The target is a FecR protein domain-containing protein from Betaproteobacteria: MKIISRWFFIALLPIASAFAESSETVGHIQTLQGQAFIQRAGTTLPAAIGAELRKSDQIRTGKPAAVGIVLTDDTTISLGSNSELSLSDYAFEPKQSKFALSLKMIKGTFSYITGQIVKLSPDSARIQTPDATIAVRGTKLLVEIKD

The starting design is a 79-residue minibinder: EEEFPTPEEEITNITKVKRKEPPPGIHEVIEVEANDPEYGRLKLIFVFYKEDGKKVVKVNYLNLDTGRDYYFIFIFENQ

In silico complex, binder last:
Amino acid sequence: MKIISRWFFIALLPIASAFAESSETVGHIQTLQGQAFIQRAGTTLPAAIGAELRKSDQIRTGKPAAVGIVLTDDTTISLGSNSELSLSDYAFEPKQSKFALSLKMIKGTFSYITGQIVKLSPDSARIQTPDATIAVRGTKLLVEIKD
Amino acid sequence: EEEFPTPEEEITNITKVKRKEPPPGIHEVIEVEANDPEYGRLKLIFVFYKEDGKKVVKVNYLNLDTGRDYYFIFIFENQ
Repeated sequence: MKIISRWFFIALLPIASAFAESSETVGHIQTLQGQAFIQRAGTTLPAAIGAELRKSDQIRTGKPAAVGIVLTDDTTISLGSNSELSLSDYAFEPKQSKFALSLKMIKGTFSYITGQIVKLSPDSARIQTPDATIAVRGTKLLVEIKD
Repeated sequence: EEEFPTPEEEITNITKVKRKEPPPGIHEVIEVEANDPEYGRLKLIFVFYKEDGKKVVKVNYLNLDTGRDYYFIFIFENQ
């Protein structure tokens, strides 16, 4: 008679590096006033200072509200009240010459301060509105979408 | 004779470009019309000026089919 003894080693070690995912993160919320939300893959998350942003996230602000976000290339975007912004595409890998910045400004008010993507590869950055696609040029851009 | 950076717009089927007489304090005004197959009839007004020593381009967008109206202000810092 043989008895097969199996020891299950259930000792789960903690995951040592939560920030190994920085390559998937496109930016974070730097400042927040009032209520704002992150729409991600059918889920609505409340915004919080330090919240990480990912490609395809949509940020929405209530009234009154203001949100400042900083992307990994140092692009800074501020949303005023009643604003909706989609991070439609993003890549910042300068060692591999991979640059992409595509924003959908759906409604509201925005200020945009250009970062390294516009500096290194200006043709890789664009803003989409309901009625146009805009190339990003200069150091600062203010946008108001009335509707 | 100052040279302003020109913002590039990704609209198609531009039908008219007209330089208009600028008002005092404005360097240049350019009006653009387009029959964009995706967005419809568009009218854009580019206003070029200086403010606090910085070159500024304001672009007004008007969708003549929907009445939607919005603008962009591009600021070019020399520093």

The site consists mainly of target strands and their connecting loops, from about Arg126 to Lys146. The binder's fifth strand pairs with target residues 139–146, while a loop near its N-terminus makes backbone hydrogen bonds to target Thr133 and Ala135. Residues numbered above 100 always belong to the target.

All structures and binding outcomes described here are computed predictions, not measurements. Each step modifies the best design so far, called the template, and is compared with it.

## Step 1: Phe74→Leu

Binder Phe74, on the fifth strand, rests against target Ile134 and Leu141. Introduced into this binder, Phe74→Leu is a predicted setback for binding. The variant cannot be placed reliably, but leucine may be too small to cover this hydrophobic patch.

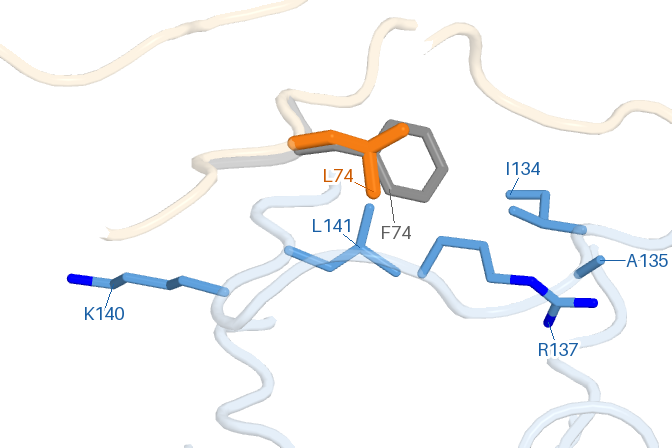
Phe74→Leu near target Ile134 and Leu141, with the old side chain gray, the new one orange and target residues blue. The close-ups each come from a single predicted structure, whose polar contacts are dashed; the text goes by what most predictions agree on, which may be fewer bonds.

## Step 2: Glu9→Phe

Binder Glu9, in the N-terminal loop, only grazes target Thr133 and Ile134. In the modelled complex, Glu9→Phe greatly enhances affinity and gives a new template. Phe9 lies against Ile134, and binder Tyr61 gains contacts with target Asp131. The ring probably buries nonpolar surface that suits a carboxylate poorly.

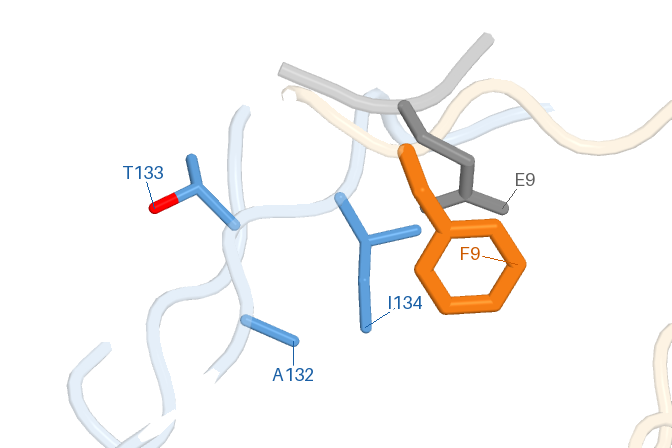
Glu9→Phe beside target Ala132, Thr133 and Ile134.

## Step 3: Tyr70→Ala

Binder Tyr70 touches target Thr129, Pro130 and Ile145 and hydrogen-bonds to Asp131. Predicted binding by the Tyr70→Ala variant resembles that of the template, which is retained. Ala70 reaches only Ile145, but new packing by binder Phe9 and Phe72 may compensate.

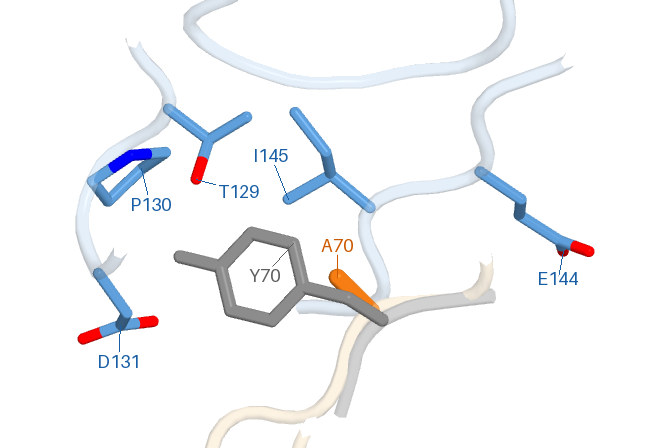
Tyr70→Ala with target Thr129, Asp131 and Ile145.

## Step 4: Ile73→Val

Binder Ile73 meets target Leu142 through both backbone pairing and packing. The Ile73→Val variant is expected to bind about as strongly as the template and is set aside. Both interactions persist, suggesting that a smaller β-branched residue suffices.

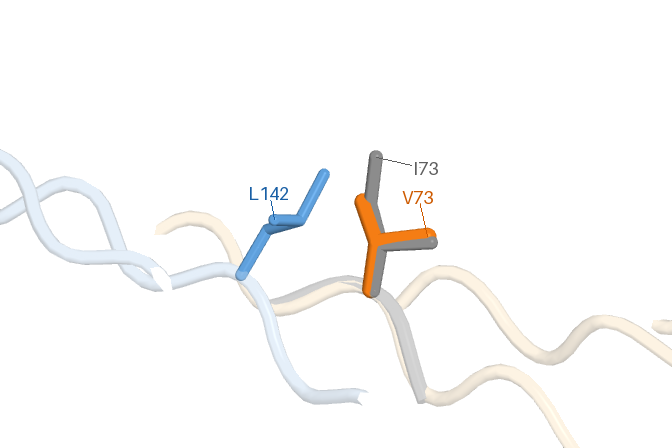
Ile73→Val opposite target Leu142.

## Step 5: Arg68→Lys

Binder Arg68 forms salt bridges with target Asp131 and Asp147 and touches Pro130 and Ile145. Arg68→Lys is a computed setback for binding. Lysine keeps only the Pro130 contact, so positive charge seems insufficient without arginine's reach and broad guanidinium group.

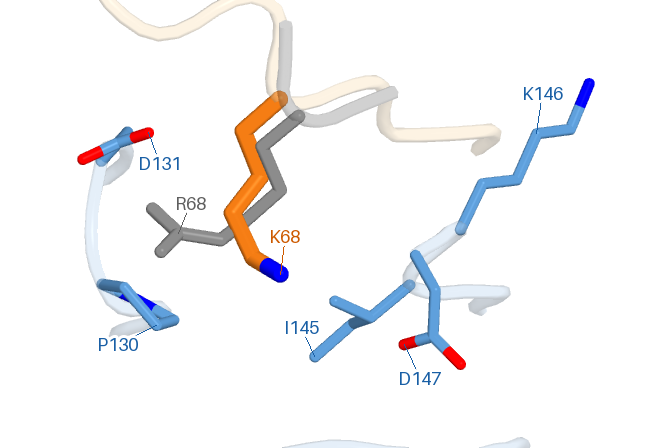
Arg68→Lys among target Pro130, Asp131 and Asp147.

## Step 6: Asp69→Lys

Binder Asp69 lies against target Lys146 and pairs with its backbone. Asp69→Lys is modelled as affinity-neutral and is not kept. The backbone bond survives, which may explain why reversing the charge matters little.

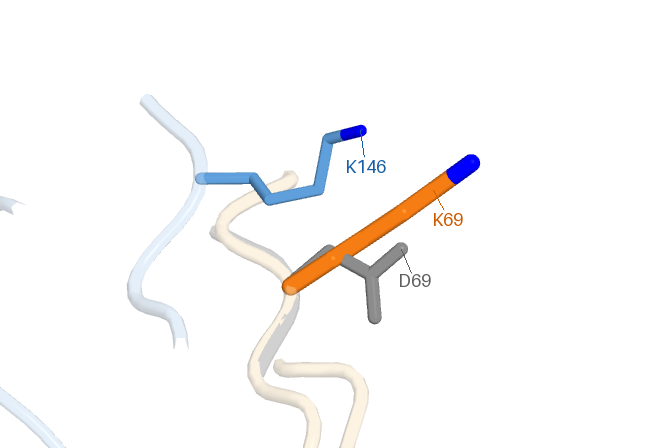
Asp69→Lys next to target Lys146.

## Step 7: Tyr61→Trp + Thr66→Lys + Tyr70→Val

Binder Tyr61, on the fourth strand, and Tyr70 both hydrogen-bond to target Asp131, which loop residue Thr66 scarcely reaches. Predicted binding by the triple variant trails far behind that of the template. Lys66 gains a salt bridge to Asp131, but Trp61 and Val70 make no hydrogen bonds to it. Since alanine is tolerated at position 70, the bulky tryptophan is a plausible cause, although its effect is not isolated.

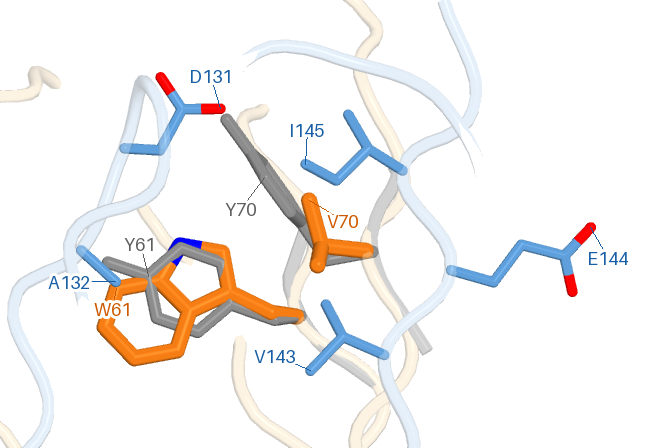
Tyr70→Val and Tyr61→Trp near target Asp131, Ala132 and Ile145, with the old binder laid onto the new pose.

## Step 8: Tyr39→Phe + Asp69→Ala + Ile73→Met

Binder Tyr39, on the third strand, touches target Asp131 and Ala132 and hydrogen-bonds to Thr133, while Asp69 and Ile73 pair with Lys146 and Leu142. The variant is predicted to bind about as strongly as the template, which stands. Phe39 loses the hydrogen bond, but packing and backbone pairing at the substituted positions remain and apparently suffice.

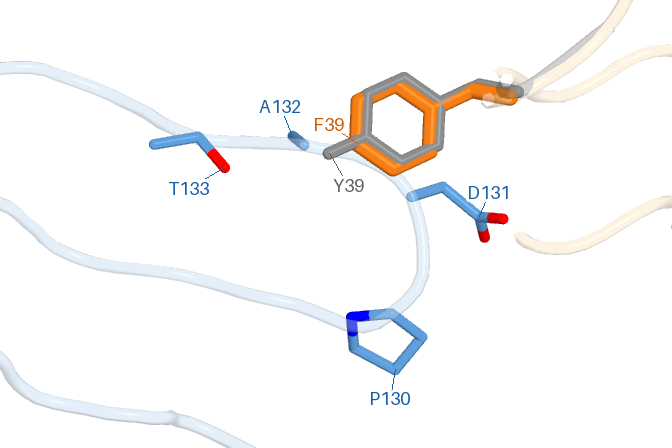
Tyr39→Phe beside target Asp131, Ala132 and Thr133.

## Step 9: Tyr71→His

Binder Tyr71 engages target Glu144 through its backbone. Introduced into the template, Tyr71→His is neutral for predicted binding and is not adopted. Histidine keeps the same bond, suggesting that the phenol contributes little.

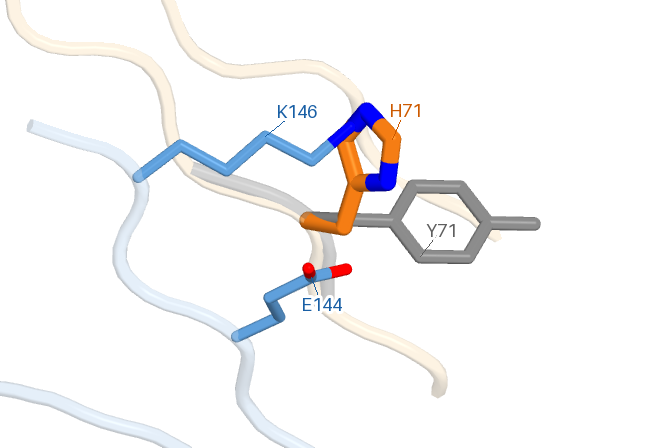
Tyr71→His with target Glu144 and Lys146.

## Step 10: Arg68→Tyr

Binder Arg68 bridges the carboxylates of target Asp131 and Asp147. In the complex, Arg68→Tyr sharply reduces computed affinity. Tyrosine touches both aspartates and Pro130 but cannot form salt bridges. As with lysine, losing these ion pairs is the likely cost, perhaps compounded here by losing the charge altogether.

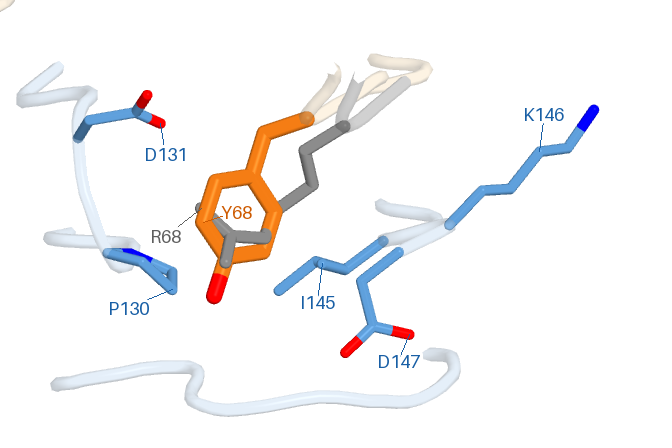
Arg68→Tyr among target Pro130, Asp131 and Asp147.

## Step 11: Tyr39→Ile

Binder Tyr39 contacts target Asp131, Ala132 and Thr133. Modelled binding by the Tyr39→Ile variant resembles that of the template, which stays. Isoleucine touches only Asp131, while binder Phe9 picks up Ala132, possibly offsetting the loss.

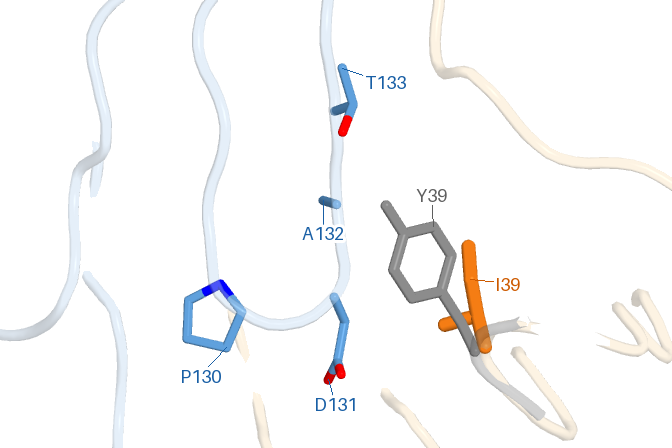
Tyr39→Ile near target Asp131, Ala132 and Thr133.

## Step 12: Phe72→Asn

Binder Phe72 sits among target Ile134, Leu141 and Val143. The Phe72→Asn variant is expected to bind far less strongly than the template. No dependable structure of the complex emerges, but a small polar amide is presumably a poor partner for these aliphatic side chains.

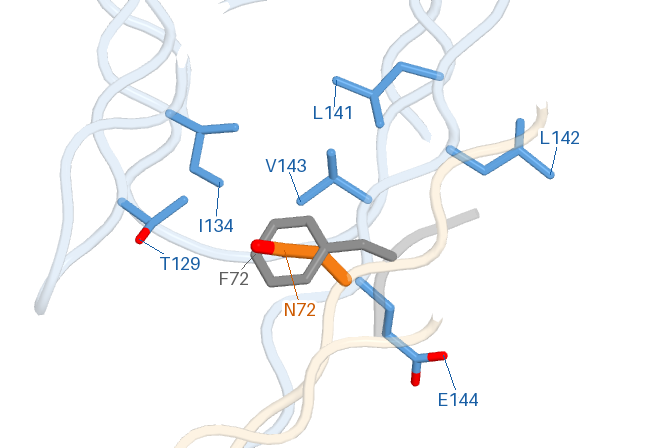
Phe72→Asn with target Ile134, Leu141 and Val143.

## Step 13: Glu10→Lys

Binder Glu10 forms a salt bridge with target Arg126 and pairs with the backbone of Thr133. Glu10→Lys is a neutral change for predicted binding and is not retained. The bridge disappears while the Thr133 contacts hold, so this ion pair appears dispensable.

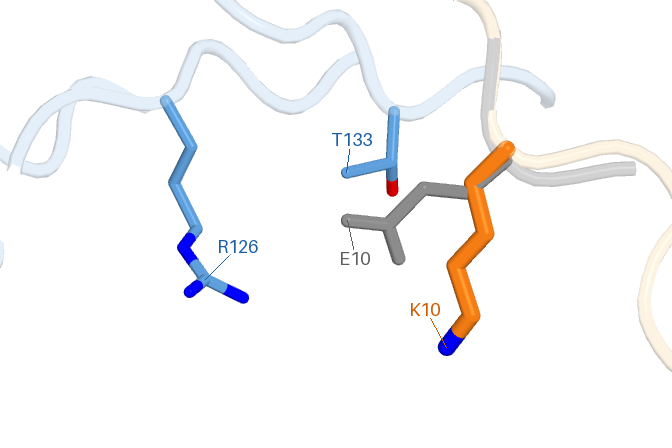
Glu10→Lys beside target Arg126 and Thr133.

## Step 14: Tyr39→Thr + Tyr61→Lys + Tyr71→His

Binder Tyr39 and Tyr61 both cover target Asp131 and Ala132, and Tyr71 pairs with Glu144. Computed binding by this variant falls far short of the template's. Lys61 forms a salt bridge with Asp131, but the binder shifts, and neither Thr39 nor Lys61 reaches Ala132. Tyr71→His is neutral alone and position 39 accepts other residues, so suspicion falls on Tyr61→Lys, though a combined effect is possible.

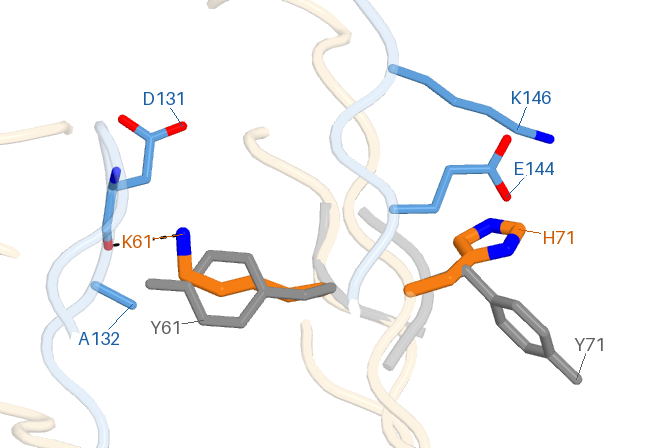
Tyr71→His and Tyr61→Lys near target Asp131, Ala132 and Glu144, with the old binder laid onto the new pose.

## Step 15: Tyr71→Ile

Binder Tyr71 offers only its backbone pairing with target Glu144. The Tyr71→Ile variant is predicted to bind more strongly than the template and replaces it. Ile71 keeps the pairing and touches target Lys146, while binder Phe72 gains contact with Thr129. Unlike tyrosine or histidine, isoleucine is β-branched, which may steady the pairing strand.

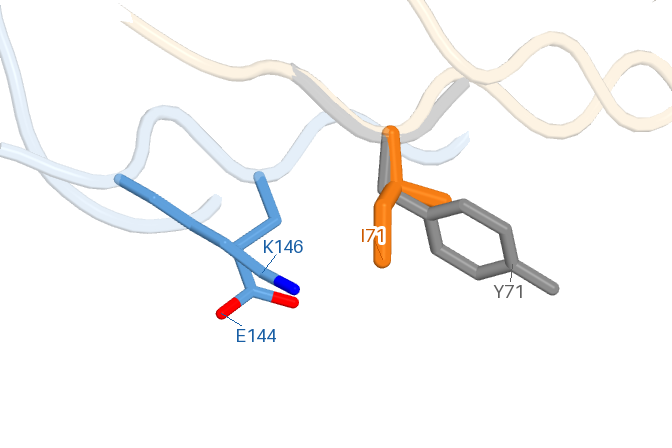
Tyr71→Ile with target Glu144 and Lys146.

## Step 16: Asp69→Glu

In the new template, binder Asp69 still pairs with and leans on target Lys146. Introduced here, Asp69→Glu is neutral for modelled binding, leaving the template unchanged. Both contacts persist, again suggesting that the backbone matters most at this position.

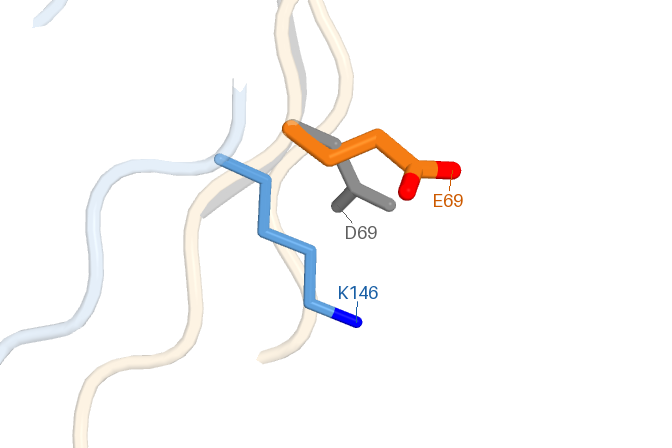
Asp69→Glu next to target Lys146.

## Step 17: Asp69→Glu + Tyr70→Thr + Phe76→Tyr

Binder Asp69 pairs with target Lys146, Tyr70 contacts residues 129–131 and Ile145, and Phe76 lies on Arg137 and Gly138. Together the substitutions enhance predicted affinity, and all three enter the template. Glu69 keeps its backbone bond, Thr70 touches only Ile145 and Tyr76 only Gly138, while binder Phe9 gains target Ala132. These mostly sparser contacts do not explain the gain. Threonine's preference for strands may help, but no single substitution can be credited.

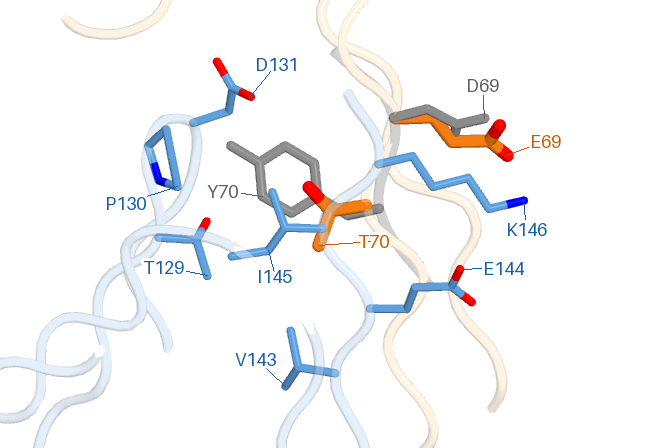
Tyr70→Thr and Asp69→Glu near target Asp131, Ile145 and Lys146.

## Step 18: Phe9→Tyr + Tyr39→Ser + Tyr76→Gln

Binder Phe9 rests on target Ala132 and Ile134, Tyr39 spans residues 130–133, and Tyr76 touches Gly138. Predicted binding by the variant resembles that of the template, which is kept. Tyr9 preserves the ring's packing, Ser39 hydrogen-bonds to the Asp131 backbone, and Gln76 makes little contact. New packing of binder Pro5 and Phe74 against target Arg137 may balance the losses.

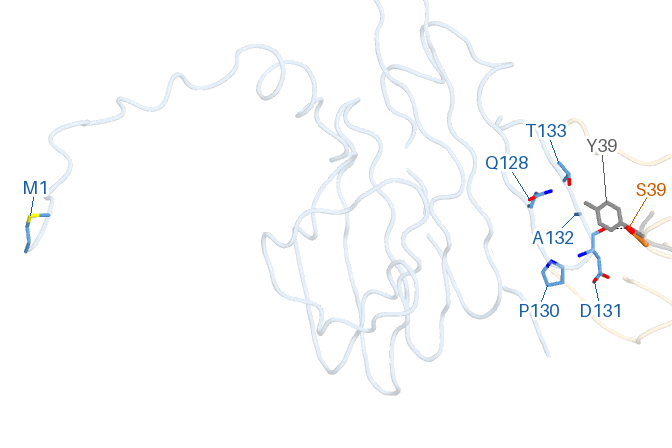
Tyr39→Ser beside target Pro130, Asp131, Ala132 and Thr133.

## The resulting design

The best design carries Glu9→Phe + Asp69→Glu + Tyr70→Thr + Tyr71→Ile + Phe76→Tyr. Its interface is modelled with confidence, and its predicted binding far surpasses that of the start.

Its sequence is: EEEFPTPEFEITNITKVKRKEPPPGIHEVIEVEANDPEYGRLKLIFVFYKEDGKKVVKVNYLNLDTGRETIFIFIYENQ

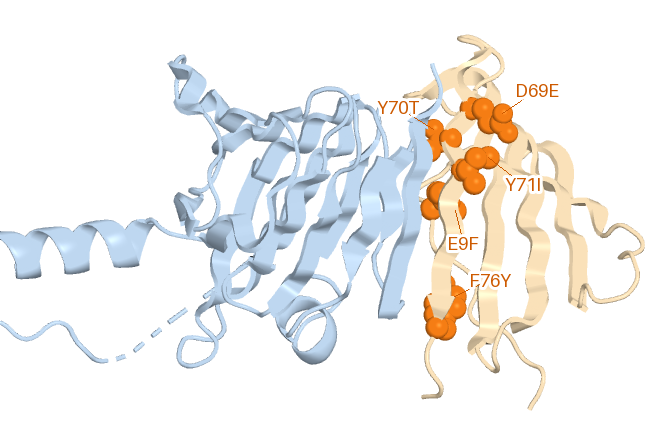
The final complex, with the target pale blue, the binder pale orange and side chains that differ from the start as orange spheres.

The predictions favor a binder that pairs a strand with target residues 139–146 and sets aromatic rings at positions 9, 72 and 74 against the hydrophobic patch around target Ile134, Leu141 and Val143. Near target Asp131, they favor arginine at position 68 and probably tyrosine at 61, although the latter is varied only in combinations. Along the strand, isoleucine is preferred at 71, and a small residue suffices at 70.

Binder positions 10, 39, 69 and 73 are more permissive, with 10 and 69 even accepting charge reversal. The changes to avoid, on these predictions, are shrinking Phe74, placing a small polar residue at 72 or a carboxylate at 9, and giving up the salt bridge between binder Arg68 and target Asp131.